# Mutating a minibinder against a Sharpea azabuensis amidase

The target was an N-acetylmuramoyl-L-alanine amidase family protein from Sharpea azabuensis.

Target sequence: MLTHACIGIGHAIYKGKHYWVQEFSDYDLTSDYTQPYNSNINVNIDVTDAVLKSMRSRKMDFKVLGWQKDKTGWWYYKEDGSYPKNDWLKINNKWYFFNDKGYMVTGWRKISNRWYYFEQSGAMRTNWNKIKGIWYYFDHNGAMHTSWLKLNNVWYFFKDSGEMVTGFENINDSTYCFDENGAMLTGKHIIEDNEYIFNDNGKLVSGVYLVKL

Starting binder sequence: MDRRRYRQPWNPDDPASTAEARRRLLQAAAEAADLPPGGSVTYEFTSPDGLVVVEIERVRTGDEYFLRLSMPFAPRGGAAARRLIEEVLRRLRR

In silico complex, binder last:
Amino acid sequence: MLTHACIGIGHAIYKGKHYWVQEFSDYDLTSDYTQPYNSNINVNIDVTDAVLKSMRSRKMDFKVLGWQKDKTGWWYYKEDGSYPKNDWLKINNKWYFFNDKGYMVTGWRKISNRWYYFEQSGAMRTNWNKIKGIWYYFDHNGAMHTSWLKLNNVWYFFKDSGEMVTGFENINDSTYCFDENGAMLTGKHIIEDNEYIFNDNGKLVSGVYLVKL
Amino acid sequence: MDRRRYRQPWNPDDPASTAEARRRLLQAAAEAADLPPGGSVTYEFTSPDGLVVVEIERVRTGDEYFLRLSMPFAPRGGAAARRLIEEVLRRLRR
């Protein structure tokens, strides 16, 4: 949250670094304003002694843009001087969510009545993810999938918890079976020494069982 | 061929009805085991979700004898029917 105007001294590039003024900035080196400074770039900065001396003598308060960390967690200082609160932000082509206090979330989070999963880095996950040994699917917006899903002509089913189903499952009064990869079975299969036939929609249609005498 | 057929109601939502269906299938298995090879006992259960048919045939495979239980599943009610047959099998295979 920067309340000072930028300094525009000749508005030049020094040593490969851009010094932006908020234009304008009506602030100059002789006033008590501070200028924004992009510190998310790890570069060597060569400033003239005169510029550095002027900054020190004015007790300028510089805010570092980008990722910030304190005792509570991570937050993000945007170029306009604001930070996201209860909101999404895309940073370096990855989506993040920041809670009501402006801190980056990690792990499972329910947002607008939908479940999401964020890496320890805070990046939102999409597509297939195995979390603590359990497979989940997240759509391209990051929302956790439940119920039926067809991918590449293969049917999968996810519980209301988001867990991918394997093995026998009863769904809407019908019985289905899913292999170890979650793929719905169709046709004839031998499972635990019993023969089962599933129709083209995956529904169990017959079983044949042997009992030794 | 000795082919015996029985029919009775079954309400999957009634535990007493399910216990009776299970008892009848266990009896049918015992009956089929005493038939000549190729003989069978069929139980038809009329349930609210449709007809459930279990055929129990005495068969020979190689030098061994088996009961071959076959059960077509209606489009609905398959879960209850599967639970019934699996409980019967668990008892028969003990």

All structures and binding outcomes here were computed, not measured.

## Step 1

The binder received Leu67Phe, Met71Glu and Ala79Arg. Leu67 and Met71, in its fourth strand, had formed backbone hydrogen bonds with target Val211 and Gly207 respectively, and Leu67 also touched Leu213. Ala79, in its second helix, had grazed target Asn170 and Thr175.

My guess from the predictions was that binding weakened greatly. No reliable complex emerged to explain why, and the starting design remained the current lead.

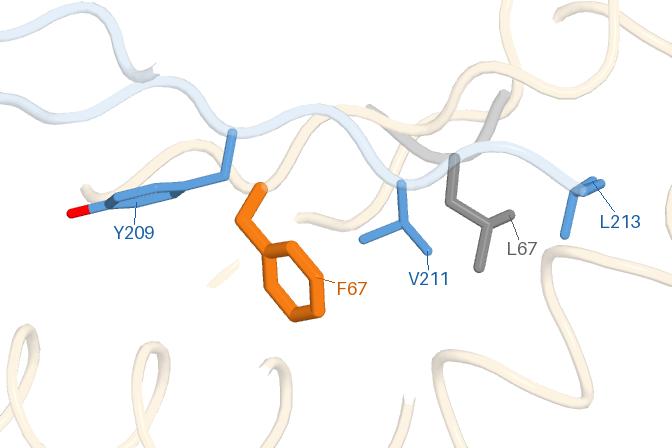
Leu67Phe overlaid on the earlier pose, with the old side chain gray, the new one orange, and target Tyr209, Val211 and Leu213 blue. Dashes in these pictures mark polar contacts in a single prediction; the text goes by what most predictions agree on, which may be fewer bonds.

## Step 2

Leu67Phe and Ala79Arg returned alongside Pro72Arg, whose strand proline had brushed target Val205 and Ser206.

With these mutations, the binder was predicted to hold the target more firmly, and it became the current lead. Phe67 and Arg72 kept their predecessors' contacts. Arg79 lay against target Asn170 and Asp173 and hydrogen-bonded to the backbones of Asn172 and Asp173. Binder Met71 and Pro75 gained contacts, while Ala33, Leu69 and Leu92 lost packing. Arginine's long polar reach at 79 and a proline-free strand may have helped, but neither was tested alone.

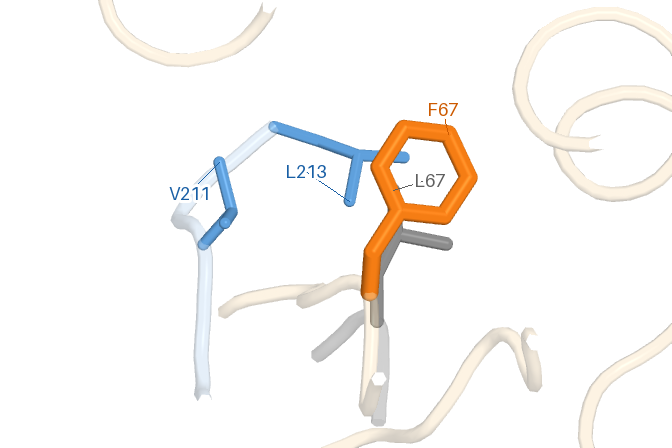
Leu67Phe beside target Val211 and Leu213.

## Step 3

Arg58Phe, Glu64Gln and Arg68Leu removed charges from the binder's sheet. Arg58 had touched target Leu213, Glu64 had formed a salt bridge with target Lys212, and Arg68 had rested on target Val208 and Leu210.

This set hurt predicted binding badly and was dropped. The binder's placement was uncertain, though glutamine could not have preserved the salt bridge.

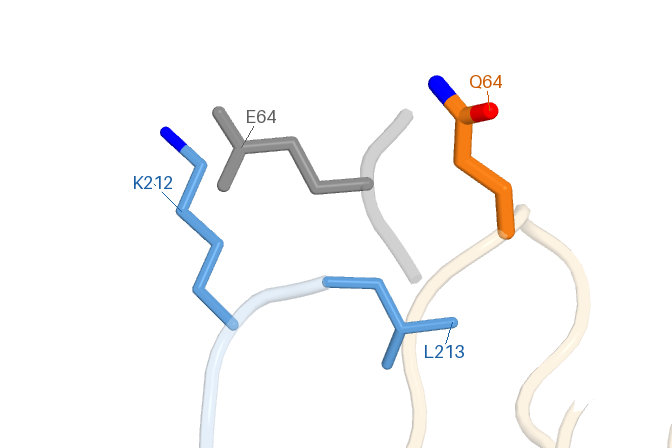
Glu64Gln overlaid on the earlier pose, near target Lys212 and Leu213.

## Step 4

Next came Phe66Tyr, Arg68Met and Leu92Val. Phe66 had covered target Leu210, Val211 and Lys212, Arg68 had met target Val208 and Leu210, and helical Leu92 had skimmed target Val211.

The predictions suggested much weaker binding, so the current lead stayed. No dependable pose formed, but the added hydroxyl may have suited a largely nonpolar patch poorly.

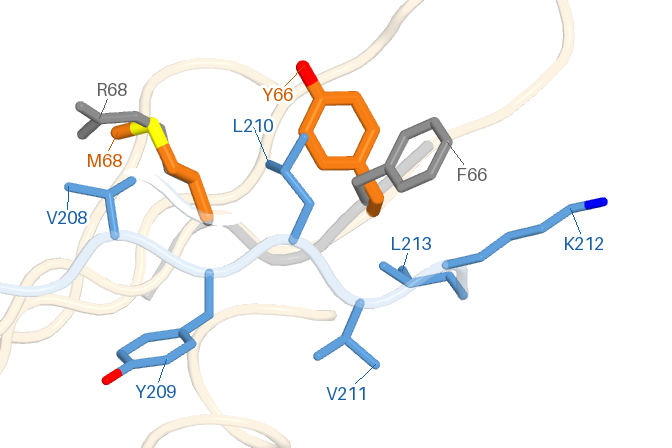
Phe66Tyr and Arg68Met on the earlier pose, along target Val208 through Leu213.

## Step 5

Arg68Met recurred with Leu69Asn and Arg82Tyr. Leu69 had paired backbones with target Tyr209, and helical Arg82 had leaned on target Phe168 and Thr175.

With this trio, the modelled binder held far less firmly, found no clear placement and was discarded. Asparagine favors strands less than leucine does, which possibly contributed.

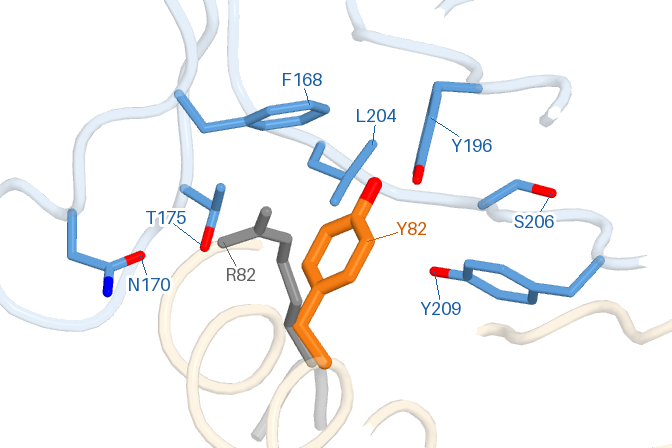
Arg82Tyr on the earlier pose, near target Phe168, Thr175 and Leu204.

## Step 6

This step combined Phe66Leu, Leu69Phe, Met71Arg and Arg93Thr. The old strand residues had lined the target between Ser206 and Lys212, while helical Arg93 had hydrogen-bonded to the target's Leu210 backbone and touched Val211.

The combination severely hurt computed binding and was not kept. Without a trustworthy complex, threonine's shorter reach was only a possible cause.

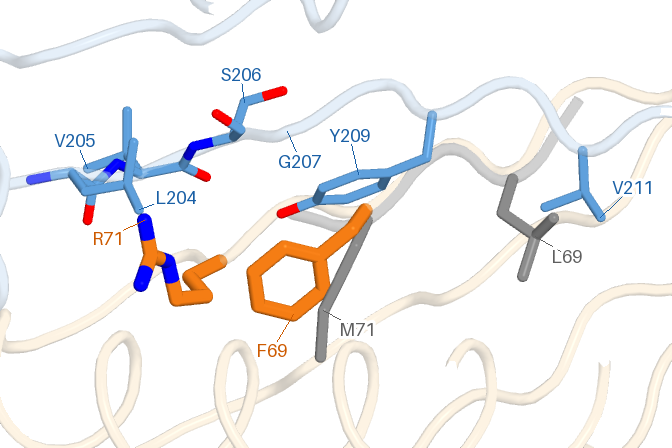
Met71Arg and Leu69Phe on the earlier pose, near target Ser206, Gly207 and Tyr209.

## Step 7

The mutations were Glu64Ser, Phe67Gly and Leu89Phe. Glu64 had paired with target Lys212, Phe67 had met target Val211 and Leu213, and helical Leu89 had rested on target Tyr209.

My reading was that predicted binding fell sharply, leaving the current lead in place. The pose was unresolved, but glycine plausibly loosened the strand while serine gave up the salt bridge.

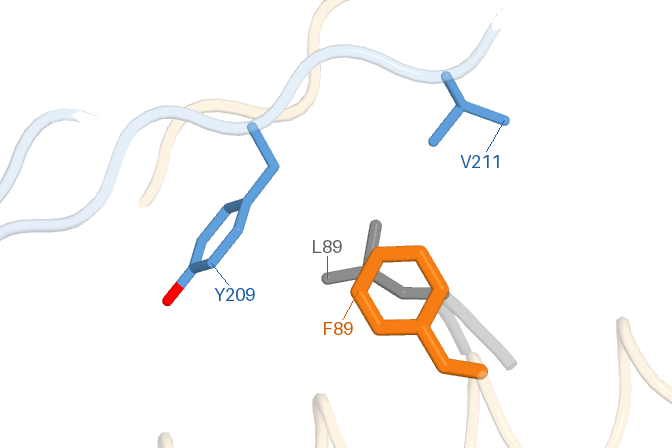
Leu89Phe on the earlier pose, beside target Tyr209 and Val211.

## Step 8

Asp34Ala, Tyr65Glu and Met71Glu came together. Asp34, in the first helix, had no lasting target contact. Tyr65 had packed and paired backbones with target Leu213, and Met71's backbone had bonded to target Ser206 and Gly207.

With these mutations, the binder was expected to hold more firmly, and it became the current lead. Both glutamates preserved those contacts, Ala34 stayed off the interface, and binder Arg58 lost its packing against target Leu213. The contacts did not explain the gain. Met71Glu had also appeared in step 1, so its effect may depend on accompanying mutations.

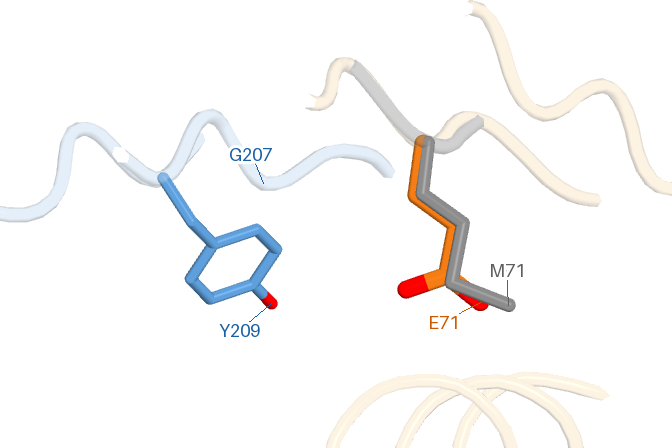
Met71Glu beside target Gly207 and Tyr209.

## Step 9

Glu65Pro, Ser70Pro and Phe73Pro all fell in the fourth strand. Glu65 and Phe73 had paired backbones with target Leu213 and Val205 respectively, and Ser70 had grazed target Gly207 and Val208.

The prolines greatly hurt predicted binding and were dropped. No convincing complex formed. Proline lacks an amide hydrogen and restricts the backbone, so strand pairing probably suffered.

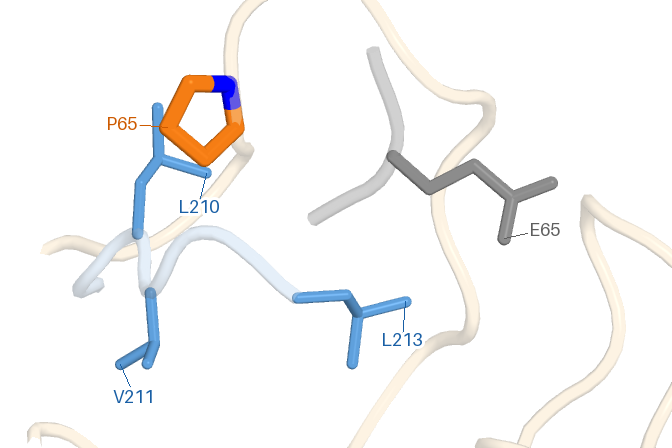
Glu65Pro on the earlier pose, near target Leu210, Val211 and Leu213.

## Step 10

The same strand received Glu65Ile, Phe67Trp, Leu69Ile and Ser70Phe. The first three positions had paired with target Leu213, Val211 and Tyr209, while Ser70 made only glancing contact.

My guess, given the modelling, was much weaker binding, and the current lead stood. Bulkier rings may have crowded the interface, though no reliable pose showed this.

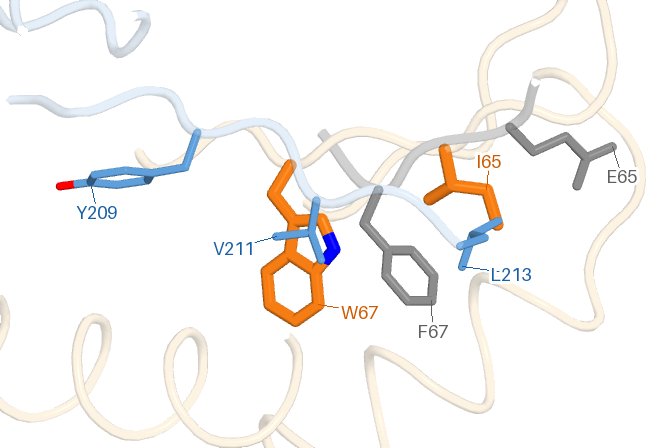
Phe67Trp and Glu65Ile on the earlier pose, beside target Tyr209, Val211 and Leu213.

## Step 11

Glu65Asp, Phe66Leu, Glu71Arg and Arg93Tyr followed. On the target, Glu65 had contacted Leu213, Phe66 had covered Val211 and Lys212, Glu71 had bonded to Ser206 and Gly207, and Arg93 had reached Leu210 and Val211.

With these mutations, the predicted hold was far looser, and the variant was discarded. Its placement was unclear. Step 6 shared Phe66Leu, arginine at 71 and the loss of Arg93, making each a suspect.

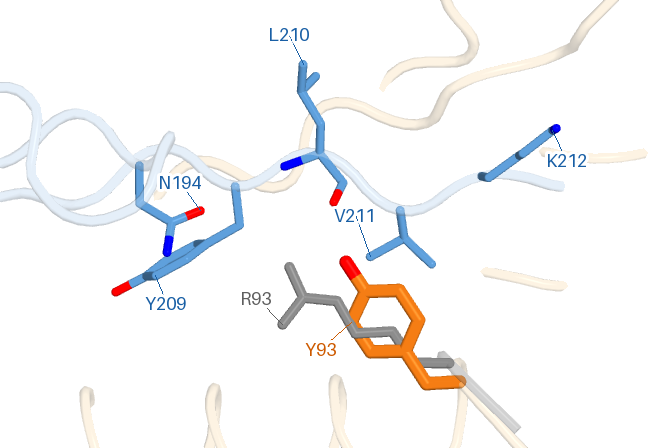
Arg93Tyr on the earlier pose, near target Asn194, Leu210 and Val211.

## Step 12

This variant carried Leu69Met, Phe73Trp and Arg82Ala. Leu69 had paired with target Tyr209, Phe73 had covered target Leu204 and Val205, and Arg82 had touched target Phe168 and Thr175.

The set hurt computed binding heavily and was dropped. No firm pose emerged, but alanine was probably too short to replace arginine's packing.

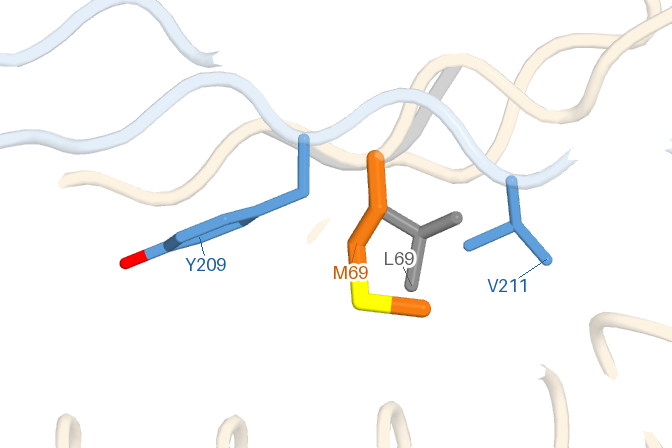
Leu69Met on the earlier pose, beside target Tyr209 and Val211.

## Step 13

The mutations were Arg22Thr, Asp49His, Gly77Ala and Ile85Met. Arg22 in the first helix and Asp49 in a loop had lacked stable target contacts. In the second helix, Gly77 had brushed target Asp173 and Ile85 had rested on target Tyr209.

The predictions pointed to stronger binding, and this became the current lead. His49 hydrogen-bonded to target Asp173, while contacts at the other mutated positions were unchanged. Binder Phe66 and Leu69 gained packing on target Leu210 and Val211 respectively, and Glu71 gained a hydrogen bond to target Tyr209. Replacing an acid with a hydrogen-bond donor near target Asp173 plausibly helped, as might alanine's helix preference, but neither was isolated.

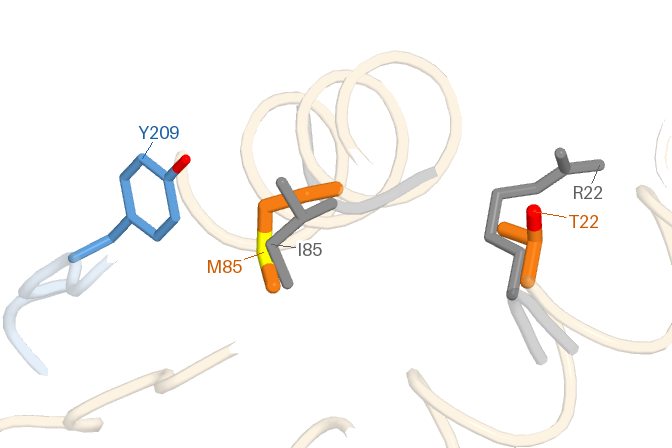
Ile85Met and Arg22Thr, shown with target Tyr209.

## Step 14

Phe66Pro, Arg72Val, Phe73Leu and Arg82Gln were combined. Phe66 had covered target Leu210 through Lys212, Arg72 and Phe73 had lain along target Leu204 through Ser206, and Arg82 had met target Phe168, Thr175 and Leu204.

With these mutations, the modelled binder held far less firmly, so the current lead remained. Its position was uncertain, with the strand proline and lost aromatic packing both plausible causes.

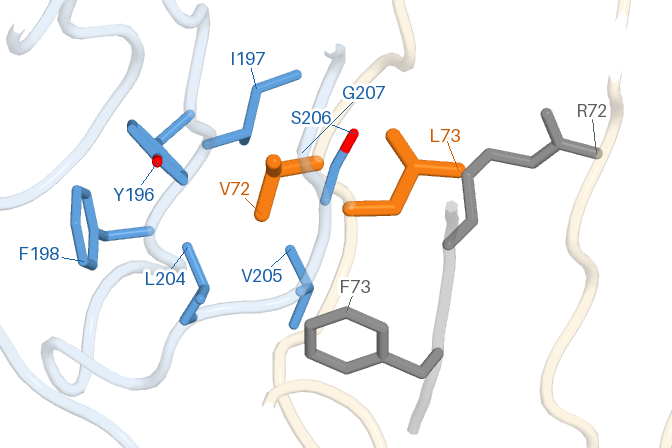
Phe73Leu and Arg72Val on the earlier pose, near target Leu204, Val205 and Ser206.

## Step 15

The binder received Phe73Tyr, Ala77Arg and Arg79Met. Phe73 had covered target Leu204 through Ser206, Ala77 had grazed target Asp173, and Arg79 had engaged target Asn170, Asn172, Asp173 and Thr175.

These mutations hurt predicted binding greatly and were not kept. Arg77 formed a salt bridge with target Asp173, but Met79 retained only target Asn170 and Thr175. Tyr73 lost packing on target Ser206, as did binder Phe66 on target Leu210. The new charge pair apparently could not offset the losses.

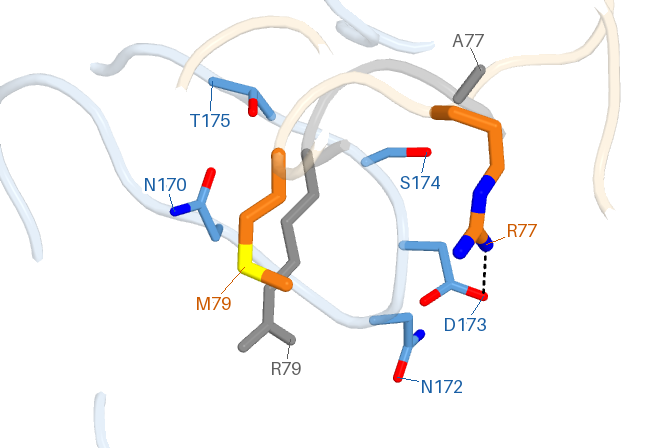
Arg79Met and Ala77Arg beside target Asn170, Asn172, Asp173 and Thr175.

## What the predictions favored

The best design came from step 13 and was predicted to bind far better than the start. It carried all the mutations from steps 2, 8 and 13.

Final binder sequence: MDRRRYRQPWNPDDPASTAEATRRLLQAAAEAAALPPGGSVTYEFTSPHGLVVVEIERVRTGDEEFFRLSERFAPRAGRAARRLMEEVLRRLRR

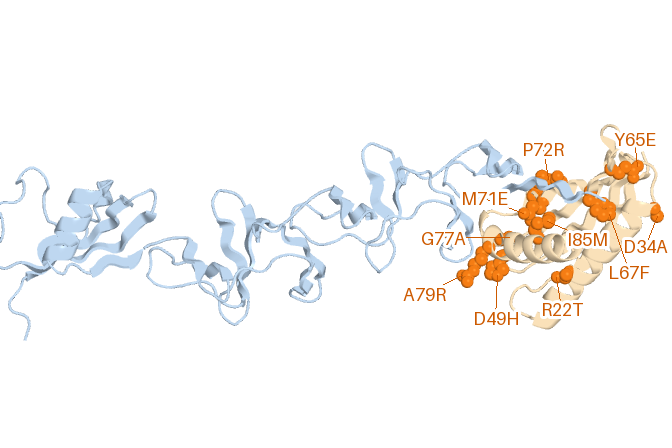
The final complex, with the target pale blue, the binder pale orange and side chains differing from the start as orange spheres.

The predictions favored a binder strand, positions 65 to 73, pairing backbones with target Val205 through Leu213. Phenylalanines at binder 66, 67 and 73, with Arg68 and Leu69, covered this largely nonpolar stretch. Binder Glu64 answered target Lys212, and Glu71 hydrogen-bonded to target Tyr209.

Around target Asp173, they favored hydrogen-bond donors, namely binder His49 and Arg79. The second helix supplied nonpolar Met85 and Leu89 against target Tyr209, and long arginines at 82 and 93 reaching target Phe168 and Leu210 respectively.

The predictions disfavored sets that put proline or glycine in the pairing strand, or replaced binder Glu64, Phe66, Arg68, Leu69, Phe73, Arg79, Arg82 or Arg93. Because mutations always came in groups, each single-position preference remained an inference.